The site on YhbY, a bacterial RNA-binding protein involved in ribosome assembly, posed a problem of mixed chemistry. Its helices and neighbouring loops carried acidic, basic and hydrophobic side chains close together, so a binder had to cover nonpolar surface without stranding a charge.

The target sequence: MITTKQRSQLKALANTLKPTVIIGKGDLTDNIINEIEVGLYNHEIVKVSALKSCESSARDMCDDVCRVLGCDPVIVVGNRFVVYKPTDKKDFEHLL

The starting antibody Fv: VH: QVQLQQSGPELVKPGASVKISCKASGYTFTDYAMSWVKQRPGEGPEWIGRIYPLIDLTSSTGKFKDKATLTADKSSNTAYIHLSSLTSEDSAVYFCAREGRSLFPDYWGQGTTLTVSS VL: DIQMTQSPASLSASVGEAVTITCRLSENVDDLFAWYQQKQGKSPQLLVYRADRLGEGVPSRFSGSGSGTQFSLKINSLQPEDFGTYYCQHYYNSILTFGGGTKLEIK

Predicted starting complex, target first:
């Protein structure tokens, strides 16, 4: 998986990201998993925000997403988490 | 080597239920979603739905919502589809297929033929 | 619902010829598109994923192209083992949808 140095690089980038995936009542759903996977394919990094209505914590959902999608956790802060996965999208300039 | 071994053919009467199994080997079962696909004779494949075994999360199309129930047993690396209230329209070959990391079924089971006949 | 039209429905060709099969969709699916080969009595086999990437072990005479709403599968120099049925498949909003198929027969 990513190294400590690589995670530090991604944390800096993550601070500038706006959440593109919002998790609400129902916690992780197939649609949410799909939104994150597509976001990882297109951008390699996705910031996710969990609304107050979630039963699971952002950390627990981040852990589940990483196991399901084979991605790496970058940071979990409050109700948000950021995940990373290198993309095989053509002509993509990789973040790492 | 990835393998998906399905249970044998089923001959059942209308109104009955059936459970088809798909045993996975050669990879970490909980790392991939498992799709189920129906194919009637002379027709193209029709996607039923998927299960994420790690978190026991399922989804299916509206057509199959009340017909099919998807489950998985992580201890035996086996996915299941339970089909209920069977009619002749349910006669088909049913496939399990692993969804690859690129979002596409990459490995398929051999298929299980279900015949619903009075 | 995304409408998908696979054409032709059937195709006759000789060994050594080239053929092209197409799928058109009513909605943009980017490159979330695949092609499968199915021989009678067997399960489908992945040929092309992400529109133009060959599956593992797939001969180079197969190629996929397209993006968005129109996709093609080309088979150069047909071999006897290439006869069978071909299906396109798209992924959209978590749903996998297969085309109606193209039966490729020996001429």
């Amino acid at each position: 998986m990513i190294t400590t140095k690589q995670r530090s690089q991604l944390k800096a980038l993550a601070n500038t990201l706006k959440p593109t995936v919002i998790i609400g009542k129902g916690d992780l759903t197939d649609n949410i998993i799909n939104e994150i996977e597509v976001g990882l394919y297109n951008h390699e990094i996705v910031k996710v925000s969990a609304l107050k209505s979630c039963e699971s914590s952002a950390r627990d959902m981040c852990d589940d997403v990483c196991r399901v999608l084979g991605c790496d956790p970058v940071i979990v802060v409050g109700n948000r988490f950021v995940v990373y996965k290198p993309t095989d999208k053509k002509d993509f300039e990789h973040l790492l | 080597q990835v393998q998906l071994q399905q249970s044998g053919p089923e001959l059942v009467k209308p109104g009955a239920s059936v459970k088809i199994s798909c045993k996975a080997s050669g990879y970490t079962f909980t790392d991939y979603a498992m799709s189920w696909v129906k194919q009637r004779p002379g027709e193209g494949p029709e996607w039923i739905g998927r299960i994420y075994p790690l978190i026991d999360l399922t989804s299916s199309t509206g057509k199959f919502k009340d017909k099919a129930t998807l489950t998985a047993d992580k201890s035996s690396n086996t996915a299941y589809i339970h089909l209920s209230s069977l009619t002749s329209e349910d006669s088909a070959v049913y496939f399990c297929a692993r969804e690859g990391r690129s979002l596409f079924p990459d490995y398929w089971g051999q298929g299980t033929t279900l015949t619903v006949s009075s | 619902d995304i409408q998908m039209t696979q054409s032709p429905a059937s195709l006759s060709a000789s060994v050594g010829e080239a053929v092209t099969i197409t799928c058109r969709l009513s909605e943009n699916v980017d490159d979330l598109f695949a092609w499968y080969q199915q021989k009678q009595g067997k399960s489908p086999q992945l040929l092309v994923y992400r529109a133009d990437r060959l599956g593992e072990g797939v001969p180079s005479r197969f190629s996929g192209s397209g993006s968005g709403t129109q996709f093609s599968l080309k088979i150069n120099s047909l071999q006897p083992e290439d006869f069978g049925t071909y299906y396109c498949q798209h992924y959209y909003n978590s749903i996998l949808t297969f085309g109606g198929g193209t039966k490729l027969e020996i001429k």

Binder residues are marked HC or LC for heavy or light chain and numbered sequentially along each; unmarked residues belong to the target. All structures and effects here were computed, not measured.

In round 1, the variant with HC Y52→V, HC I55→V and LC S94→G was predicted to engage the target far less strongly than the starting design. HC Y52 had hydrogen-bonded to D30 and lain against I33 and V68, HC I55 had touched D64 and V68, and LC S94 had bonded to the D30 backbone. All three side chains shrank, and no reliable pose emerged to apportion the loss.

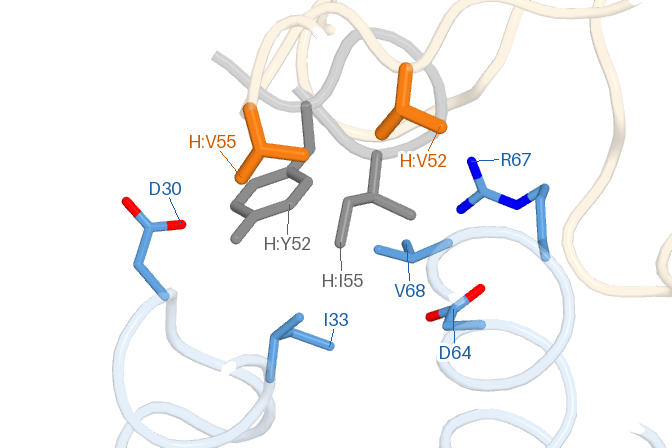
HC Y52→V and HC I55→V near D30, I33, D64 and V68, with old side chains gray, new ones orange and target residues blue. Here and below, any dashes link polar atoms that lie close in one sampled model; the description keeps to bonds found in a majority of the models.

Round 2 tested HC L54→I, HC L57→P and LC D52→N, and the computed verdict was strongly unfavorable. The leucines had rested on R67 and on L28 and T29, respectively, while LC D52 had paired with K90. Proline might have strained CDR-H2 and asparagine gave up a charge, but the uncertain model could not separate these effects.

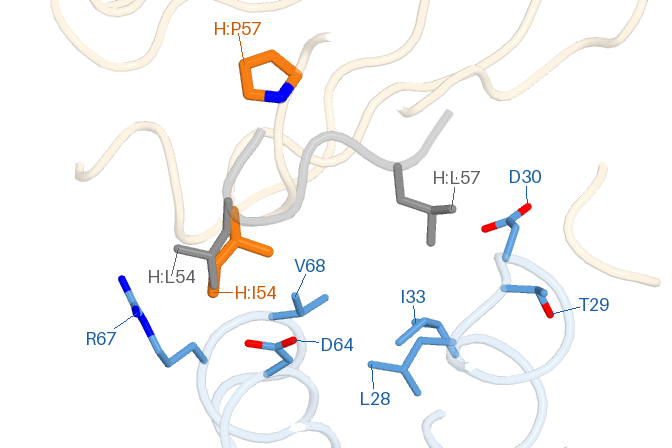
HC L57→P and HC L54→I overlaid on the earlier pose, near L28, T29 and R67.

Following HC R101→H in round 3, the binder was expected to bind more weakly. This CDR-H3 arginine had hydrogen-bonded to the V68 backbone. The shorter histidine may have fallen short in this setting, though its placement was uncertain.

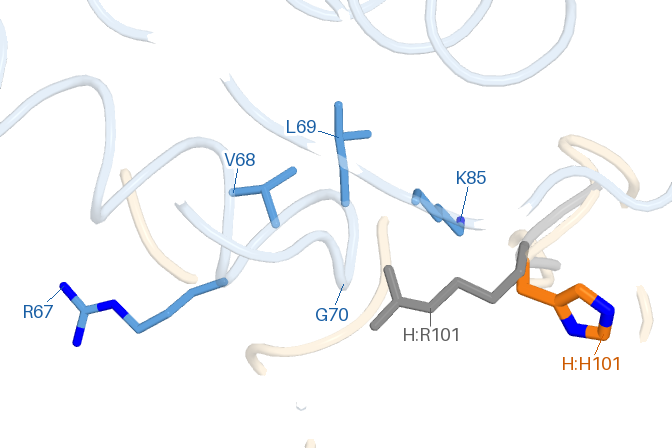
HC R101→H beside R67, V68, L69, G70 and K85.

Relative to the current lead, round 4's HC R101→F, HC L103→V and LC R50→K made the modelled interaction much weaker. The original residues had met the V68 backbone, E37 and Y41, respectively. A phenyl ring cannot donate a hydrogen bond, and lysine lacks arginine's flat face for lying against a tyrosine, but without a dependable pose these remained guesses.

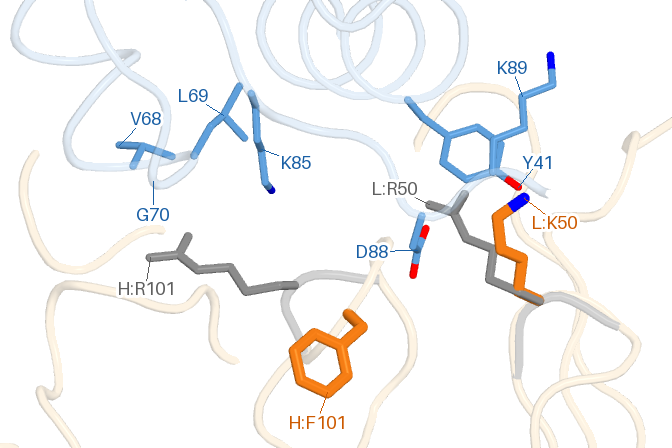
HC R101→F and LC R50→K overlaid on the earlier pose, near V68, G70 and Y41.

The round 5 variant, HC L57→N with LC D31→Q and LC S94→Y, was predicted to engage far less strongly than the current lead. It put a polar amide where leucine had covered L28 and T29, altered the hydrogen-bond partner of Y41, and set a bulky ring where serine had fitted against D30 and N34. Any of these could have mattered, and the complex was not confidently modelled.

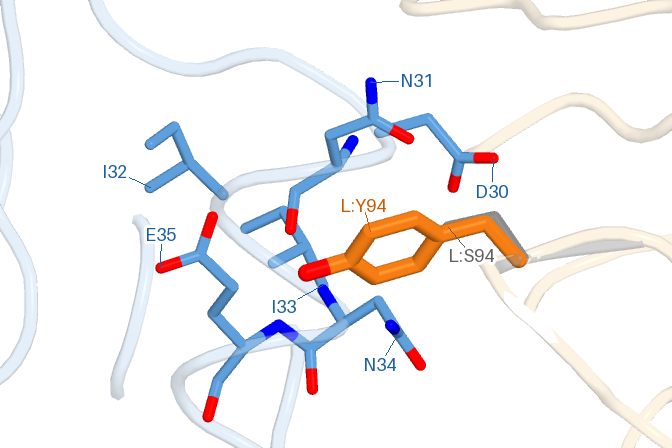
LC S94→Y overlaid on the earlier pose, near D30, N31 and N34.

LC R53→N was evaluated alone in round 6, and the prediction was unfavorable. The CDR-L2 arginine had formed a salt bridge with D88 and bonded to its backbone. A short, neutral amide could not supply that ion pair, which plausibly mattered in this background, although no clear pose confirmed it.

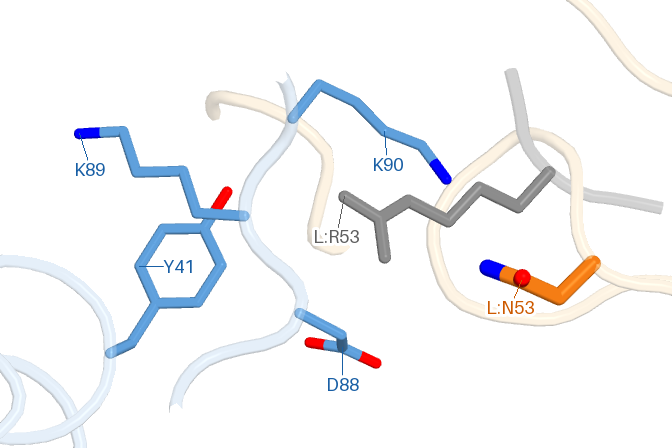
LC R53→N near Y41, D88, K89 and K90.

After HC R50→Y, HC I55→V and LC R53→Q in round 7, computed binding was much weaker. The arginines had formed salt bridges with D30 and D88, and valine trimmed the side chain touching D64 and V68. Giving up both charges against an acidic surface was a likely cause, but the variant had no trustworthy pose.

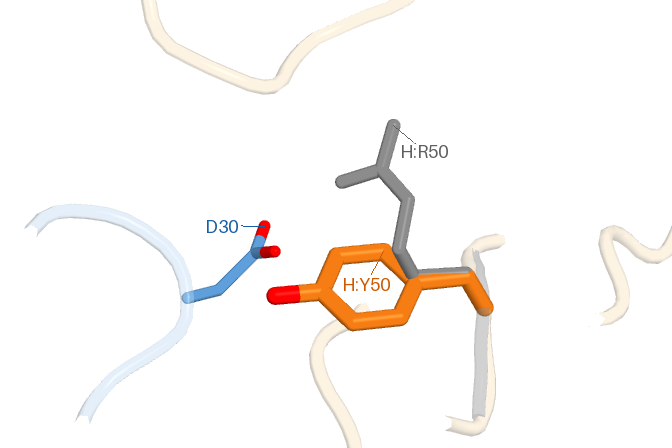
HC R50→Y overlaid on the earlier pose, beside D30.

Compared with the current lead, HC Y52→N in round 8 made the predicted interaction far weaker. Asparagine could still hydrogen-bond in principle, but had neither the reach nor the ring with which tyrosine spanned D30, I33 and V68. Though the model was unsettled, this single mutation suggested that polarity alone was insufficient here.

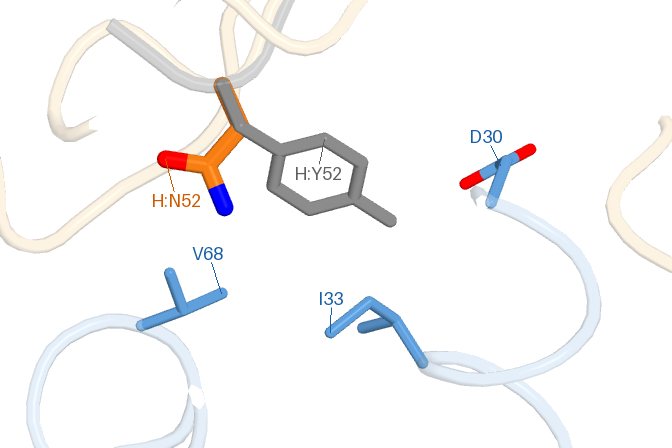
HC Y52→N overlaid on the earlier pose, with D30, I33 and V68.

In round 9, the variant carrying LC D30→N, LC L32→N and LC R53→N was predicted to engage more strongly, and it became the current lead. Neither CDR-L1 position held a steady target contact before or after. LC N53 gave up D88 and only grazed K90, while LC R50 gained a salt bridge with E37 and HC I55 lost touch with V68.

Since LC R53→N alone had been unfavorable, one or both CDR-L1 mutations evidently changed the balance. Removing the charge of LC D30 might have freed LC R50 to pair with E37, but that was not tested separately.

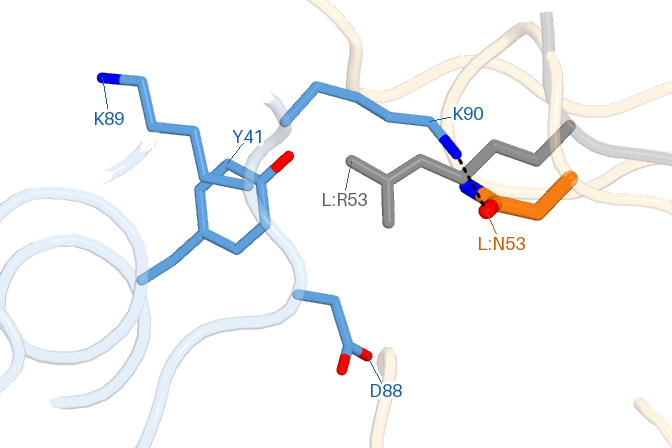
LC R53→N with Y41, D88, K89 and K90.

Round 10 tried HC L57→F on this new lead, and the computed effect was strongly unfavorable. The leucine now rested on T29 alone. Phenylalanine kept the hydrophobic character, so its broad, rigid shape was the likelier problem, although there was no credible pose to inspect.

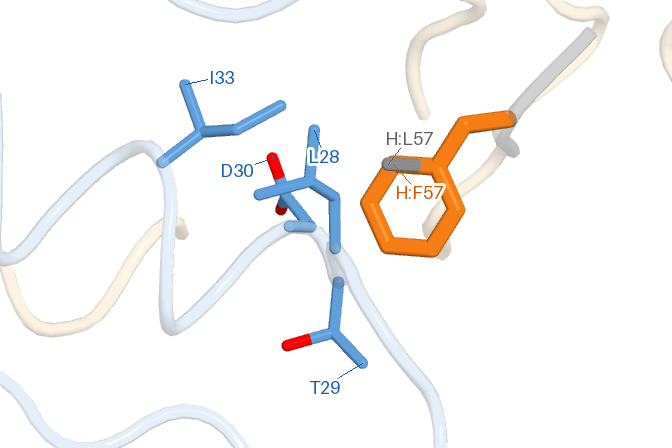
HC L57→F overlaid on the earlier pose, near L28, T29 and D30.

With HC L57→H in round 11, the binder was expected to bind far more weakly. A smaller, more polar ring was no substitute for leucine against T29, and the complex again lacked a firm placement. Together, the two single mutations suggested that this spot suited a branched aliphatic side chain.

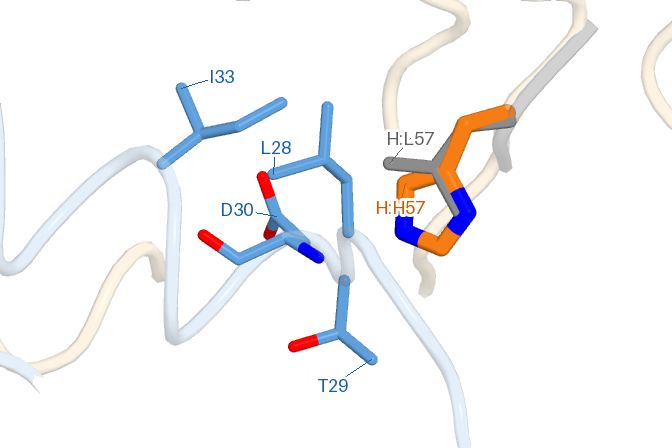
HC L57→H overlaid on the earlier pose, beside L28, T29 and I33.

Relative to the current lead, round 12's HC Y52→H weakened the modelled interaction greatly. Tyrosine had bonded to D30 while lying against it, I33 and V68. Histidine's position was uncertain, but like valine and asparagine it was shorter, so tyrosine's reach and nonpolar area probably counted.

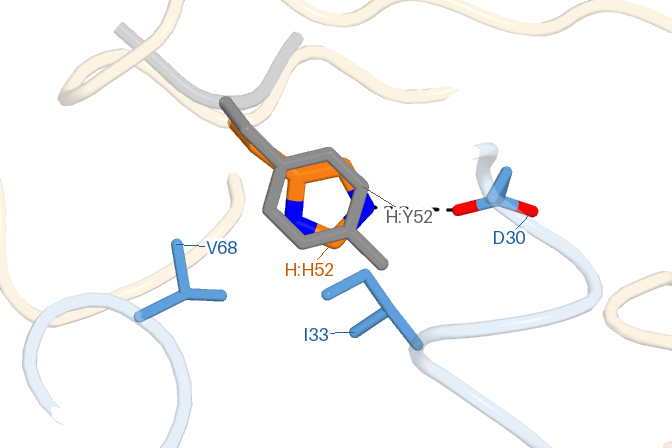
HC Y52→H among D30, I33 and V68.

In round 13, the HC R101→H variant was predicted to engage far more strongly than the current lead, and replaced it. Where arginine had bonded to the V68 backbone, histidine settled against L69 and G70 and made a main-chain hydrogen bond to K85. HC L103 also reached L69 and LC S94 regained its bond to the D30 backbone, while HC Y52 lost its packing against D30.

The same mutation had been unfavorable in round 3, and only the three light-chain asparagines distinguished the backgrounds. They may have shifted the docking enough for a compact ring to fit at the helix end.

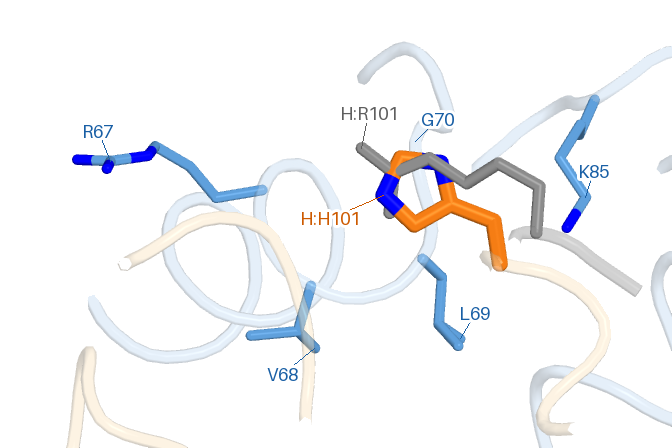
HC R101→H against R67, V68, L69, G70 and K85.

Round 14 combined HC L54→Y, HC L57→Y and LC D31→E, and the prediction was strongly unfavorable. HC L54 had been nestled among D64, R67 and V68, HC L57 had touched T29, and LC D31 had bonded to Y41. All three replacements were larger, and another ring at HC 57 fitted the earlier pattern, but no reliable pose singled out a cause.

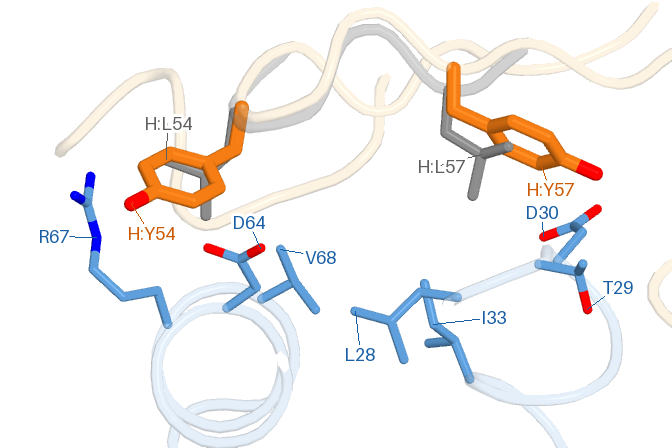
HC L57→Y and HC L54→Y overlaid on the earlier pose, near T29, D64, R67 and V68.

Following HC H101→R, HC S102→T and LC G55→A in round 15, predicted binding was much weaker. The restored arginine kept histidine's contacts and added bonds to the R67 and V68 backbones. HC T102 lost serine's faint touch on E37 and D88, and LC 55 had no steady contact either way. Elsewhere, HC L54 left D64, HC L103 left L69, and LC Y49 lost a hydrogen bond to D88. The wider fit had apparently suffered despite the local gains, though no one mutation could be blamed.

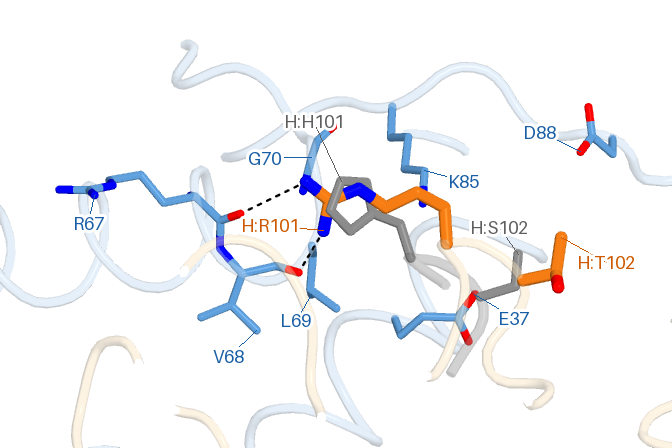
HC H101→R and HC S102→T near E37, V68, G70, K85 and D88.

Compared with the current lead, HC S102→N in round 16 made the computed interaction stronger, and it was kept. Serine had brushed E37 and D88, and asparagine only brushed E37, so the contacts did not explain the gain.

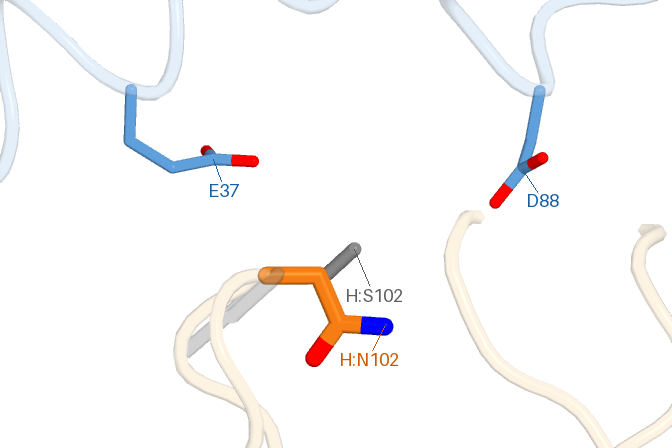
HC S102→N near E37 and D88.

That variant was the best overall, carrying HC R101→H, HC S102→N, LC D30→N, LC L32→N and LC R53→N. It had a confidently modelled interface and was predicted to bind far better than the start.

Its sequence: VH: QVQLQQSGPELVKPGASVKISCKASGYTFTDYAMSWVKQRPGEGPEWIGRIYPLIDLTSSTGKFKDKATLTADKSSNTAYIHLSSLTSEDSAVYFCAREGHNLFPDYWGQGTTLTVSS VL: DIQMTQSPASLSASVGEAVTITCRLSENVNDNFAWYQQKQGKSPQLLVYRADNLGEGVPSRFSGSGSGTQFSLKINSLQPEDFGTYYCQHYYNSILTFGGGTKLEIK

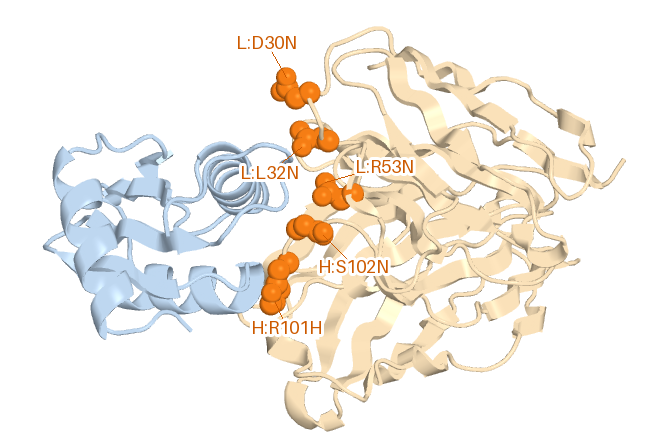
The final complex, with the target pale blue, the binder pale orange and side chains that differ from the start as orange spheres.

For this target, the predictions favored tyrosine at HC 52 over I33 and V68 and leucine at HC 57 against T29. They favored histidine at HC 101 beside L69 and G70, but only with the three light-chain asparagines in place, and asparagine over serine at HC 102.

Other contacts in the final model were not tested singly. HC L54, HC I55 and HC L103 supplied aliphatic packing, while HC R50 paired with D30, LC R50 with E37 and HC D31 with R67. HC S59 and LC S94 hydrogen-bonded to D30, LC D31 to Y41 and LC Y49 to D88.

The predictions argued against shortening HC Y52, putting rings at HC 57, or removing the LC R53 charge on its own, and against assuming that a mutation's effect would carry from one background to another.